Reshaping an antibody interface against a Streptomyces protein

The target is an ATP-binding protein from Streptomyces, or possibly one domain of it.

Target sequence: MPEMDIAEQVRTLLTTRFGVDPVSVTADATLRKLGVDSLALEELRLLIEDGLEVDLEDAELTPRNSFGQLLAAVHSAAA

The binder is an antibody Fv, with heavy and light chains each numbered sequentially.

Starting design: VH: EVQLVESGGGLVQPGGSLRLSCAASGFDFSKKNMNWVRQAPGKGLEWVGFIRRESLGSTTEYSTSVKGRFTISRDNSKNTLYLQMNSLRAEDTAVYYCARQETLGSLEFWGQGTLVTVSS VL: DIQMTQSPSSLSASVGDRVTITCRASSSVAWVHWYQQKPGKAPKLLIYDASNLQSGVPSRFSGSGSGTDYTLTISSLQPEDFATYYCQQGWSYPRTFGQGTKLEIK

Co-folded model of the target and the binder:
């Protein structure tokens, strides 16, 4: 498979599945501020793991983490 | 070379049971989500379900048409995917394919299929 | 469940024709893929994630779309392209295929 744009795929999940306003998805926005609570984050994690074929099990992500921190975790797991 | 080979198809009566196997080779089986897809004769493709890779606890998802009757399992030491089909119905008659999941839920590698016929 | 509805269900075309097949999702999706299937064979992945050409697939195949509306286009039909085509969404569980479009020689 050609290399995919992880940031764009995660942004698409947030905007399309979780109804997040695209303008709000900035690197420093926390997941909680985007409306992603603990339950939503668990669903988001599974969708990322299933779709992007990465393992986020060891990533210590909470709703207090930013979108940028989420992307960093996904990039690290994809490496 | 990735290879997937289904087996275990055959004729079974309504209400019966059958177990299908999919032998995998040419890749690290334990690291891949594996899918079952079926196709009734002369009809389209229907996703049956999948089983997640070992690192995700080998959890499963099913189509609504088979949930509660079919069970997907895997034996990573034997590189084998299974489909246990119980309470079979005429509408379960199909060729059953196993397929390896690729990125974004796409399915690049498929077996040749095995035919299941449910008939009185 | 997200239903994928293909149009047309079948069509006849001549070698060299431009062919467009559409797939409509019952609600907004991403991760839409296209498959070709010939009689007696397993499906073959052509396009993944709407527009990405799978390795080894001829460049006359292309895909586009987003949200609910997706298309597969064959720019100049060849004899080996007569087959049945399916769209599939990998976005939501259960994963679902379109009902298929049979492309026949005129």

The target's site combines the N-terminal loop, a helical face running from Gln9 to Arg17, and an acidic stretch from Glu49 to Asp55, where a helix gives way to a loop. Binder residues are always marked heavy or light, and unmarked residues belong to the target.

All structures and binding outcomes here are computed, not measured. Each mutant is built from, and compared with, the incumbent, the best design so far.

Is the mutant with heavy Asn33 to Tyr and light Tyr93 to Gly predicted to bind more strongly than the incumbent?

Result: No, far more weakly. In the incumbent, heavy Asn33 only grazes target Asp50, while light Tyr93 hydrogen bonds to it. Glycine cannot supply that side-chain bond, and a new ring at heavy 33 may crowd the area. The mutant cannot be placed reliably on the target, so both explanations are inferences.

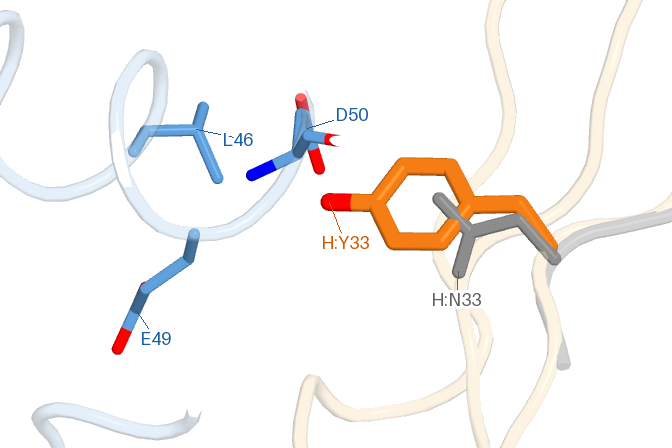
Heavy Asn33 to Tyr, overlaid on the incumbent's pose near target Leu46, Glu49 and Asp50, with the old side chain gray, the new one orange and target residues blue. The close-ups each come from a single predicted structure, whose polar contacts are dashed; only those that persist from model to model count as bonds in the text.

What is the predicted effect on binding of heavy Lys32 to Arg with heavy Ser55 to Gly?

Result: Strongly unfavourable. Heavy Lys32 lies at the fringe of target Glu53, and arginine keeps its charge. Heavy Ser55, in CDR-H2, hydrogen bonds to target Asp55. Glycine removes that hydroxyl and may loosen the loop, but with no dependable model of the complex, either replacement could be responsible.

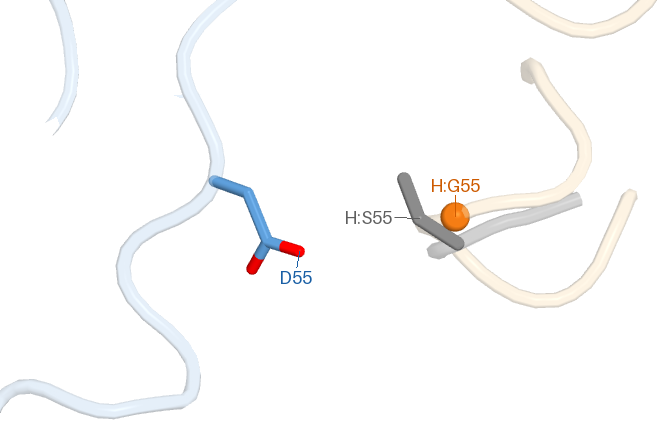
Heavy Ser55 to Gly, beside target Asp55.

After heavy Leu104 to Phe and light Trp31 to Tyr, how well is the antibody expected to bind?

Result: Probably much less well. Heavy Leu104, in CDR-H3, rests against target Met4, Gln9 and Gly51, and its backbone bonds to that of Gly51. Light Trp31 hydrogen bonds to Gln9 and covers Leu13 and Gly51. The mutant's position is uncertain, but reshaping both neighbours plausibly spoils a close fit.

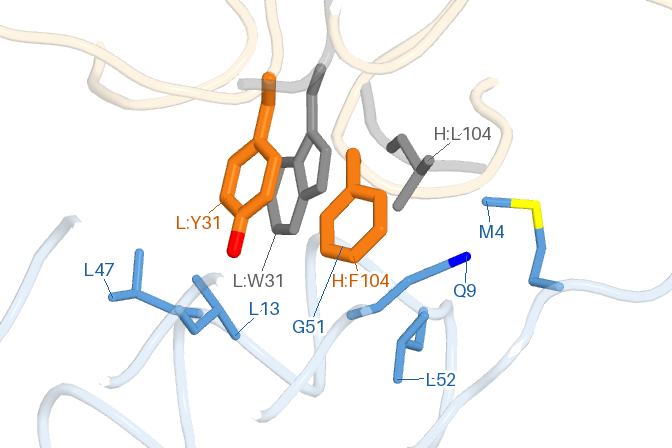
Heavy Leu104 to Phe and light Trp31 to Tyr, around target Met4, Gln9, Leu13 and Gly51.

Do heavy Ser55 to Asn and heavy Leu104 to Val make a better predicted binder?

Result: No, a far worse one, with no convincing bound arrangement. Asparagine can donate a hydrogen bond, but may not meet target Asp55 as serine does. Valine is shorter than leucine and branches nearer the backbone, so it may fall short of target Met4 and Gln9.

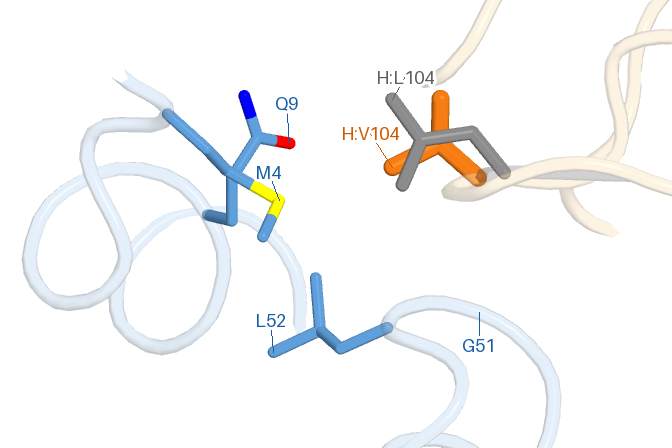
Heavy Leu104 to Val, near target Met4, Gln9, Gly51 and Leu52.

Up, down or flat: where does predicted binding go after heavy Arg53 to Glu and heavy Glu108 to Leu?

Result: Sharply down. Heavy Arg53 forms a salt bridge with target Asp55, lies along Glu53, and hydrogen bonds to the backbone of Glu49 and Val54. Heavy Glu108 has no lasting contact. The mutant does not dock reliably, and a negative charge facing this acidic stretch is the likelier cause, though it is not tested alone.

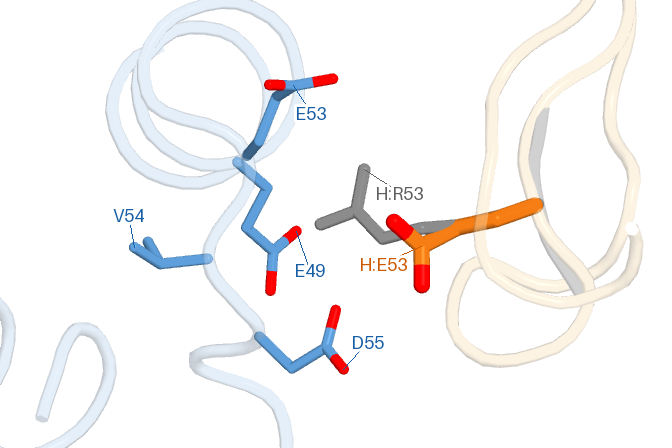
Heavy Arg53 to Glu, overlaid on the incumbent's pose beside target Glu49, Glu53, Val54 and Asp55.

Suppose we swap heavy Leu104 to Ala. Is that a predicted upgrade?

Result: No, a downgrade, and the placement on the target becomes uncertain. Alanine could still make the backbone bond to target Gly51, but its methyl group offers little to Met4 and Gln9. This lone replacement suggests that the leucine side chain itself matters.

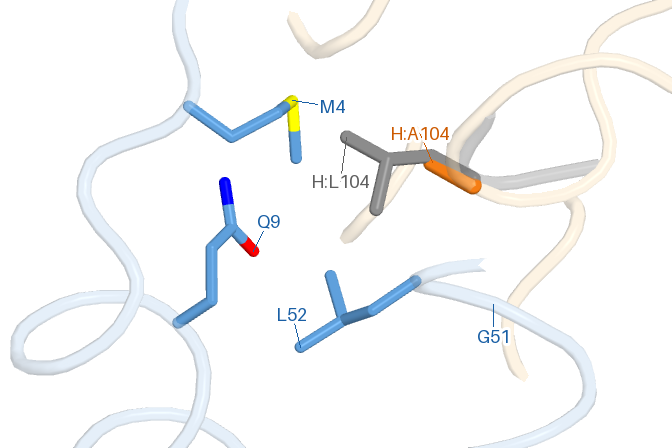
Heavy Leu104 to Ala, near target Met4, Gln9, Gly51 and Leu52.

Is the mutant with heavy Thr103 to Gly and light Arg95 to Tyr a stronger predicted binder than the incumbent?

Result: Yes, stronger, and both replacements are carried forward. Glycine keeps the backbone bond to target Glu53 but gives up threonine's contact with Met4 and its bond to the Gly51 backbone. Light 95 has no persistent target contact before or after. Elsewhere, heavy Asn33 gains a hydrogen bond to Asp50, heavy Gln101 loses its bond to that residue's backbone, and heavy Leu104 stops leaning on Gly51. These contacts do not explain the gain. Glycine may let CDR-H3 settle differently, or tyrosine may support the loops from behind.

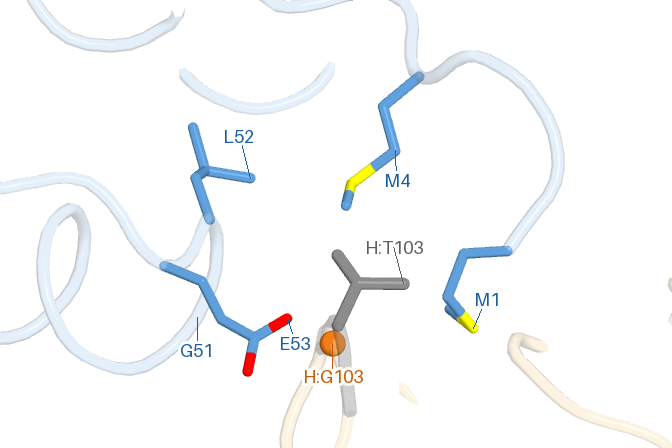
Heavy Thr103 to Gly, near target Met4, Gly51 and Glu53.

How does light Tyr48 to Asp affect predicted binding?

Result: Very unfavourably. This framework tyrosine lies against target Met1 and Pro2, whereas aspartate keeps no stable contact. A short, charged side chain is presumably a poor substitute for a broad ring on that nonpolar surface. A residue outside the CDRs can evidently matter a great deal.

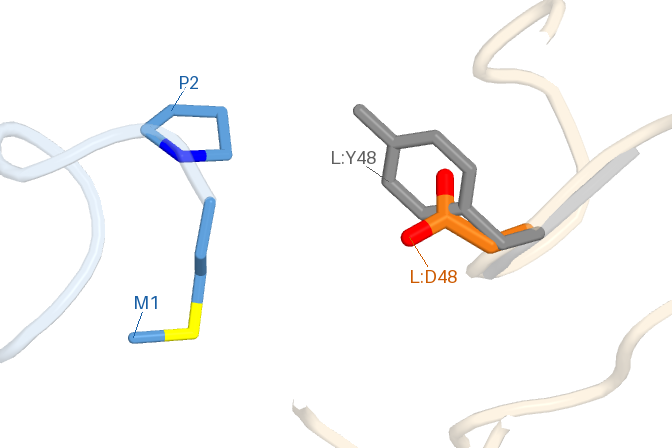
Light Tyr48 to Asp, beside target Met1 and Pro2.

With light Ser92 to Asn and light Tyr93 to Arg, how well should the antibody bind?

Result: Probably about as well as before, so the incumbent stays. In CDR-L3, light Ser92 only brushes target Arg17, while asparagine hydrogen bonds to it. At light 93, a salt bridge to target Asp50 replaces tyrosine's hydrogen bond. Both look attractive, but they may be individually neutral, or one may offset the other.

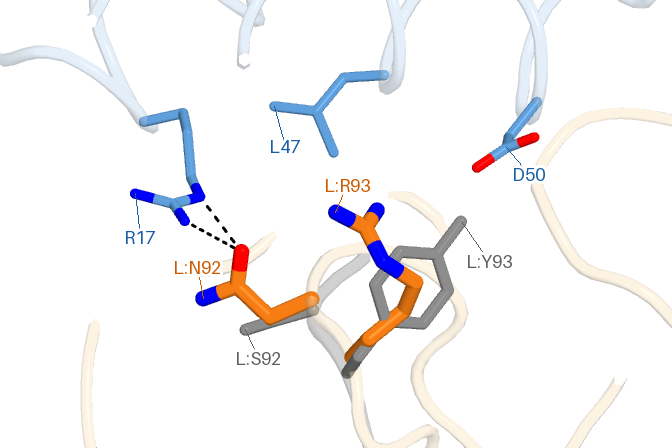
Light Ser92 to Asn and light Tyr93 to Arg, with target Arg17, Leu47 and Asp50.

Do heavy Glu102 to Phe and heavy Leu104 to Phe improve the modelled binder?

Result: No, they make it worse. Heavy 102 touches target Met1 as either residue. Heavy Phe104 keeps leucine's contacts and adds Met1 and Leu52. However, heavy Gly103 loses its backbone bond to Glu53, and light Tyr48 loses Met1. The rings may gain surface at the price of displacing their neighbours.

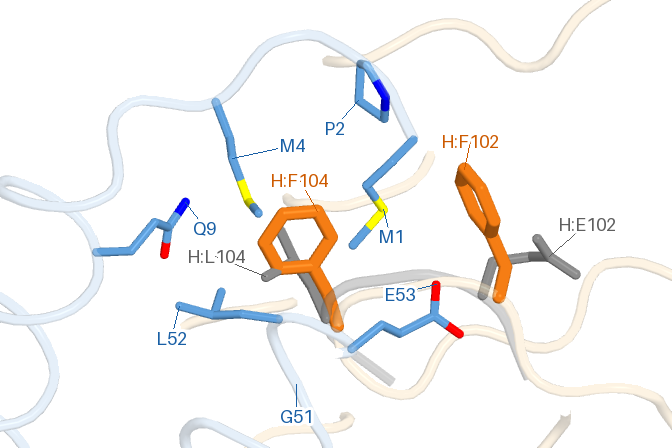
Heavy Glu102 to Phe and heavy Leu104 to Phe, around target Met1, Met4, Gln9, Leu52 and Glu53.

Is predicted binding up, down or flat after heavy Phe50 to His and light Ser92 to Ile?

Result: Up, and this mutant becomes the incumbent. Heavy 50 loses a marginal contact with target Asp50, and light 92 still only skims Arg17. Elsewhere, light Trp31 reaches Leu52, and light Tyr48 gains a hydrogen bond to the Glu3 backbone while leaving Met1. Heavy Lys32 loses a salt bridge with Glu53, and heavy Arg52 loses contact with Leu46. The benefit seems indirect, perhaps a small shift in seating, and cannot be assigned to either replacement.

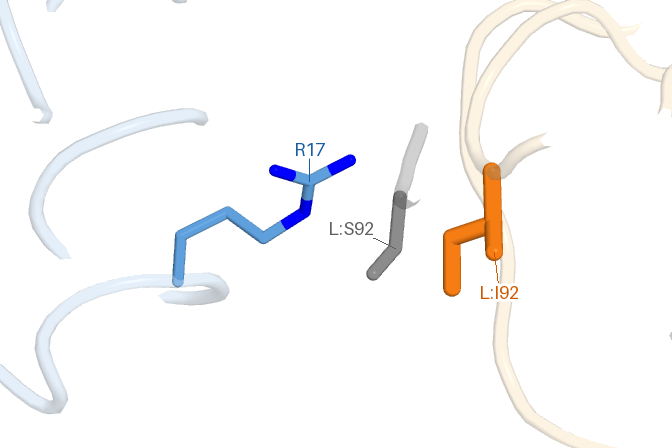
Light Ser92 to Ile, beside target Arg17.

Suppose we introduce light Tyr48 to Trp and light Trp91 to Glu. Would predicted binding be upgraded?

Result: No, severely downgraded, with no trustworthy placement. Light Trp91 spreads over target Thr12, Leu13 and Arg17, and its backbone bonds to Arg17. Glutamate might complement the arginine's charge, but cannot provide that broad cover. Tryptophan at light 48 also lacks tyrosine's hydroxyl, which probably makes the bond to target Glu3.

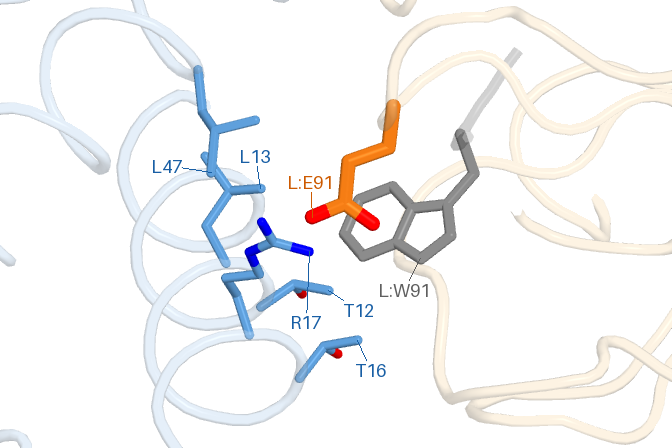
Light Trp91 to Glu, against target Thr12, Leu13, Thr16 and Arg17.

Is the heavy Gln101 to Asn mutant predicted to bind more strongly than the incumbent?

Result: No, equivalently, and it is not kept. Glutamine has only glancing contact with target Asp50 and Glu53, and the shorter amide just reaches Glu53. In this incumbent there seems to be little to lose.

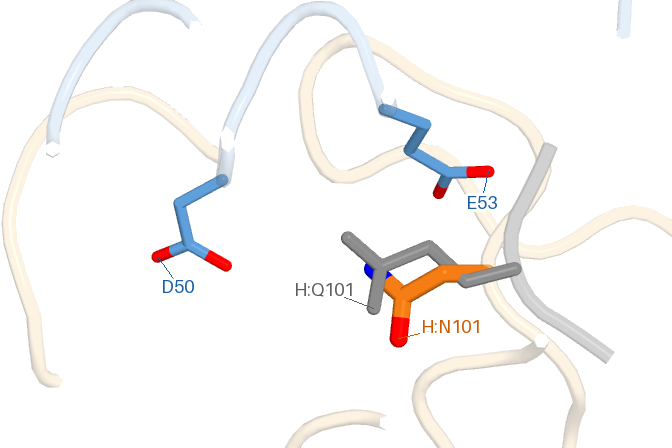
Heavy Gln101 to Asn, near target Asp50 and Glu53.

How would you characterise the predicted effect of light Ile92 to Asn?

Result: Favourable, and the replacement is kept. Isoleucine hardly engages target Arg17, whereas asparagine hydrogen bonds to it, as suits an amide oxygen facing a guanidinium group. Heavy Gln101 also gains a bond to Glu53, and light Trp91 extends onto Thr16. Light Asn92 made the same bond in the earlier neutral pair, so light Arg93 may have masked a benefit there, although the background and the residue replaced also differ.

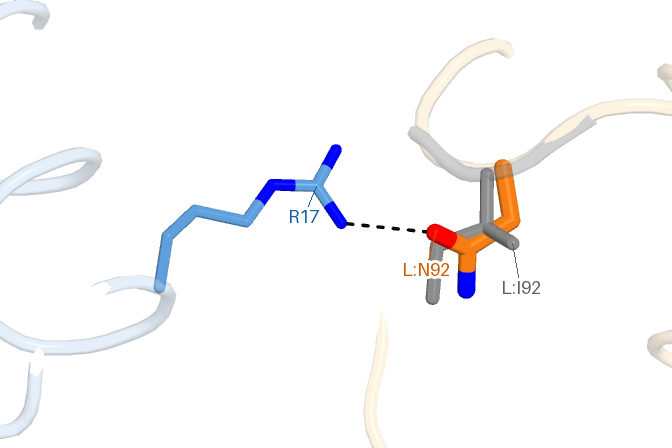
Light Ile92 to Asn, beside target Arg17.

After heavy Gly103 to Arg and light Trp91 to Tyr, what binding should we expect?

Result: Probably far weaker than before. Heavy Arg103 lies against target Met4 and Glu53 but loses the backbone bond to Glu53. Light Tyr91 holds Arg17 and adds hydrogen bonds to its backbone and to Thr16, yet leaves Thr12 and Leu13 uncovered. Heavy Lys32, Asn33 and Arg52 regain earlier contacts, while heavy Gln101 loses its bond to Glu53 and light Trp31 loses Leu52. The new polar contacts apparently do not repay the lost fit.

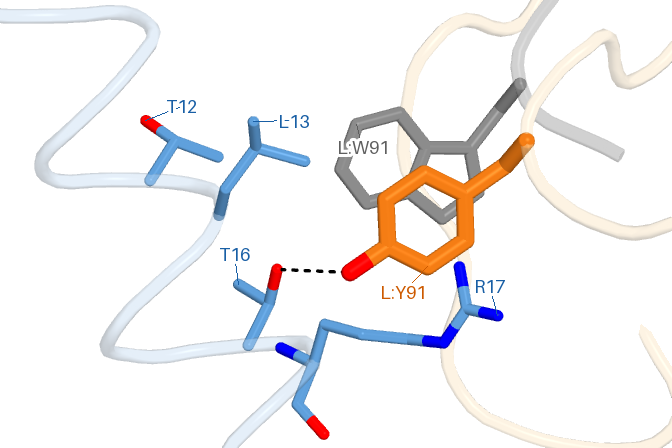
Light Trp91 to Tyr, against target Thr12, Leu13, Thr16 and Arg17.

Do heavy Arg53 to Ser and heavy Gly103 to Phe give a better predicted binder?

Result: No, a much worse one, whose bound position is unresolved. Serine is uncharged and too short to reproduce arginine's network with target Glu49, Val54 and Asp55. Phenylalanine may also be too bulky where the heavy 103 backbone approaches target Glu53.

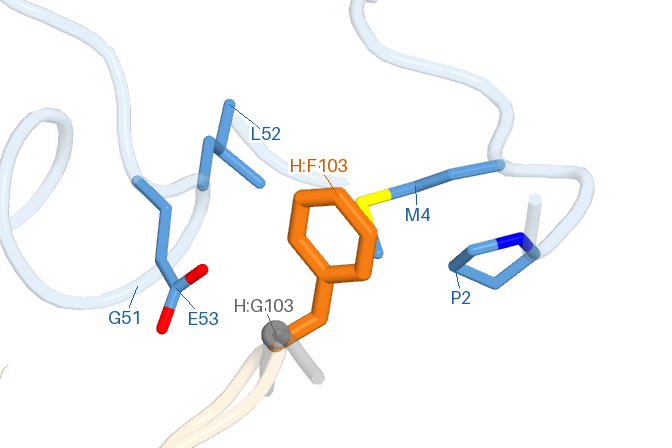
Heavy Gly103 to Phe, near target Met4, Gly51, Leu52 and Glu53.

Up, down or flat: what is predicted for heavy Glu102 to Gln with light Tyr93 to Lys?

Result: Steeply down. Glutamine removes a negative charge near target Glu53 and now touches Pro2. Lysine trades tyrosine's hydrogen bond for a salt bridge with target Asp50, and light Trp31 loses Leu52. These contacts hardly explain so large a drop, but they show that better charge pairing guarantees nothing.

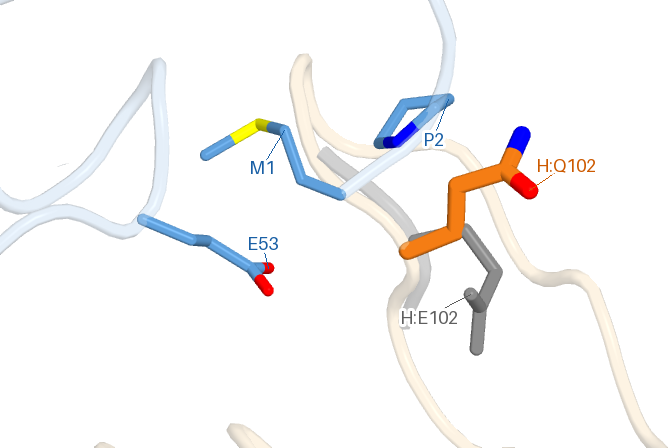
Heavy Glu102 to Gln, near target Met1, Pro2 and Glu53.

Suppose we swap in heavy Arg53 to His and light Trp91 to Lys. Is that a predicted upgrade?

Result: No, a large downgrade, and no credible complex emerges. Histidine is shorter than arginine and mostly neutral, so it probably cannot sustain the salt bridge to target Asp55. Lysine removes the ring from the target's helix and brings a positive charge near Arg17. Either could suffice.

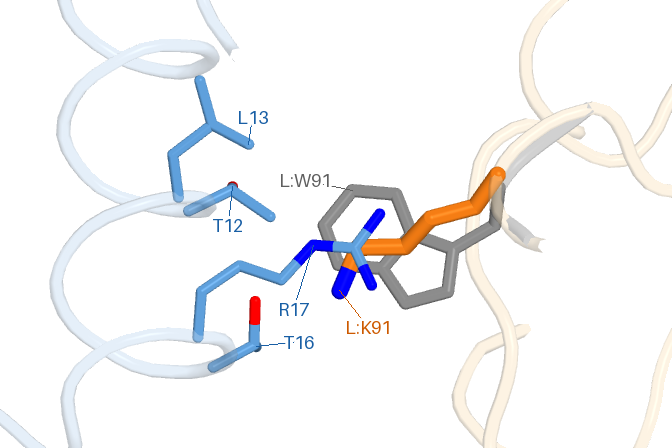
Light Trp91 to Lys, overlaid on the incumbent's pose at target Thr12, Leu13, Thr16 and Arg17.

The best design overall is the one reached by light Ile92 to Asn. Relative to the start, it carries heavy Phe50 to His, heavy Thr103 to Gly, light Ser92 to Asn and light Arg95 to Tyr. It is predicted to bind far better, and its interface is modelled with confidence.

Final design: VH: EVQLVESGGGLVQPGGSLRLSCAASGFDFSKKNMNWVRQAPGKGLEWVGHIRRESLGSTTEYSTSVKGRFTISRDNSKNTLYLQMNSLRAEDTAVYYCARQEGLGSLEFWGQGTLVTVSS VL: DIQMTQSPSSLSASVGDRVTITCRASSSVAWVHWYQQKPGKAPKLLIYDASNLQSGVPSRFSGSGSGTDYTLTISSLQPEDFATYYCQQGWNYPYTFGQGTKLEIK

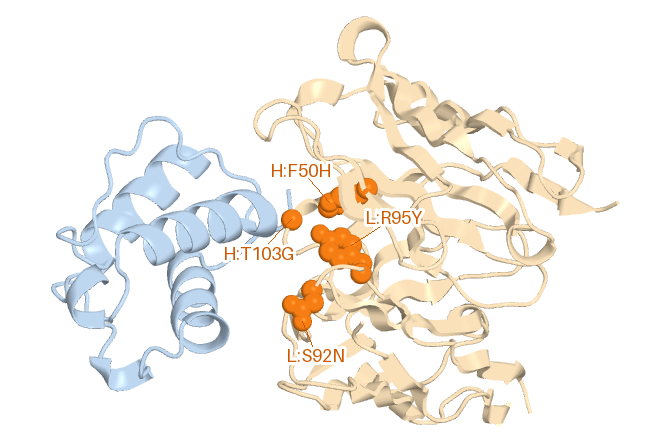
The final complex, with the target pale blue, the binder pale orange and side chains that differ from the start as orange spheres.

What, then, does this target want? Along its acidic stretch, the predictions favour positive side chains at heavy Arg52 and Arg53, pairing with Asp50 and Asp55. Hydroxyls at light Tyr93 and heavy Ser55 bond to the same aspartates, and heavy Leu56 rests against Glu49. In CDR-H3 they favour a medium-sized hydrophobic residue, heavy Leu104, against target Met4 and Gln9, with heavy Gly103 bonding to Glu53 through its backbone.

On the helical face, the predictions favour broad rings at light Trp31 and Trp91, with light Asp49 bonding to target Gln9 and an amide at light 92 bonding to Arg17. Beside the target's N-terminus, they favour keeping light Tyr48. Heavy His50 and light Tyr95 belong to improved pairs, but neither has a demonstrated role of its own.

The clearest things to avoid, because they are tested alone, are aspartate at light 48 and alanine at heavy 104. Paired mutants also argue, less decisively, against replacing heavy Arg53, heavy Ser55 or either light-chain tryptophan just named, and against bulk at heavy 103 or 104. An added salt bridge or a larger contact surface does not by itself earn a better prediction.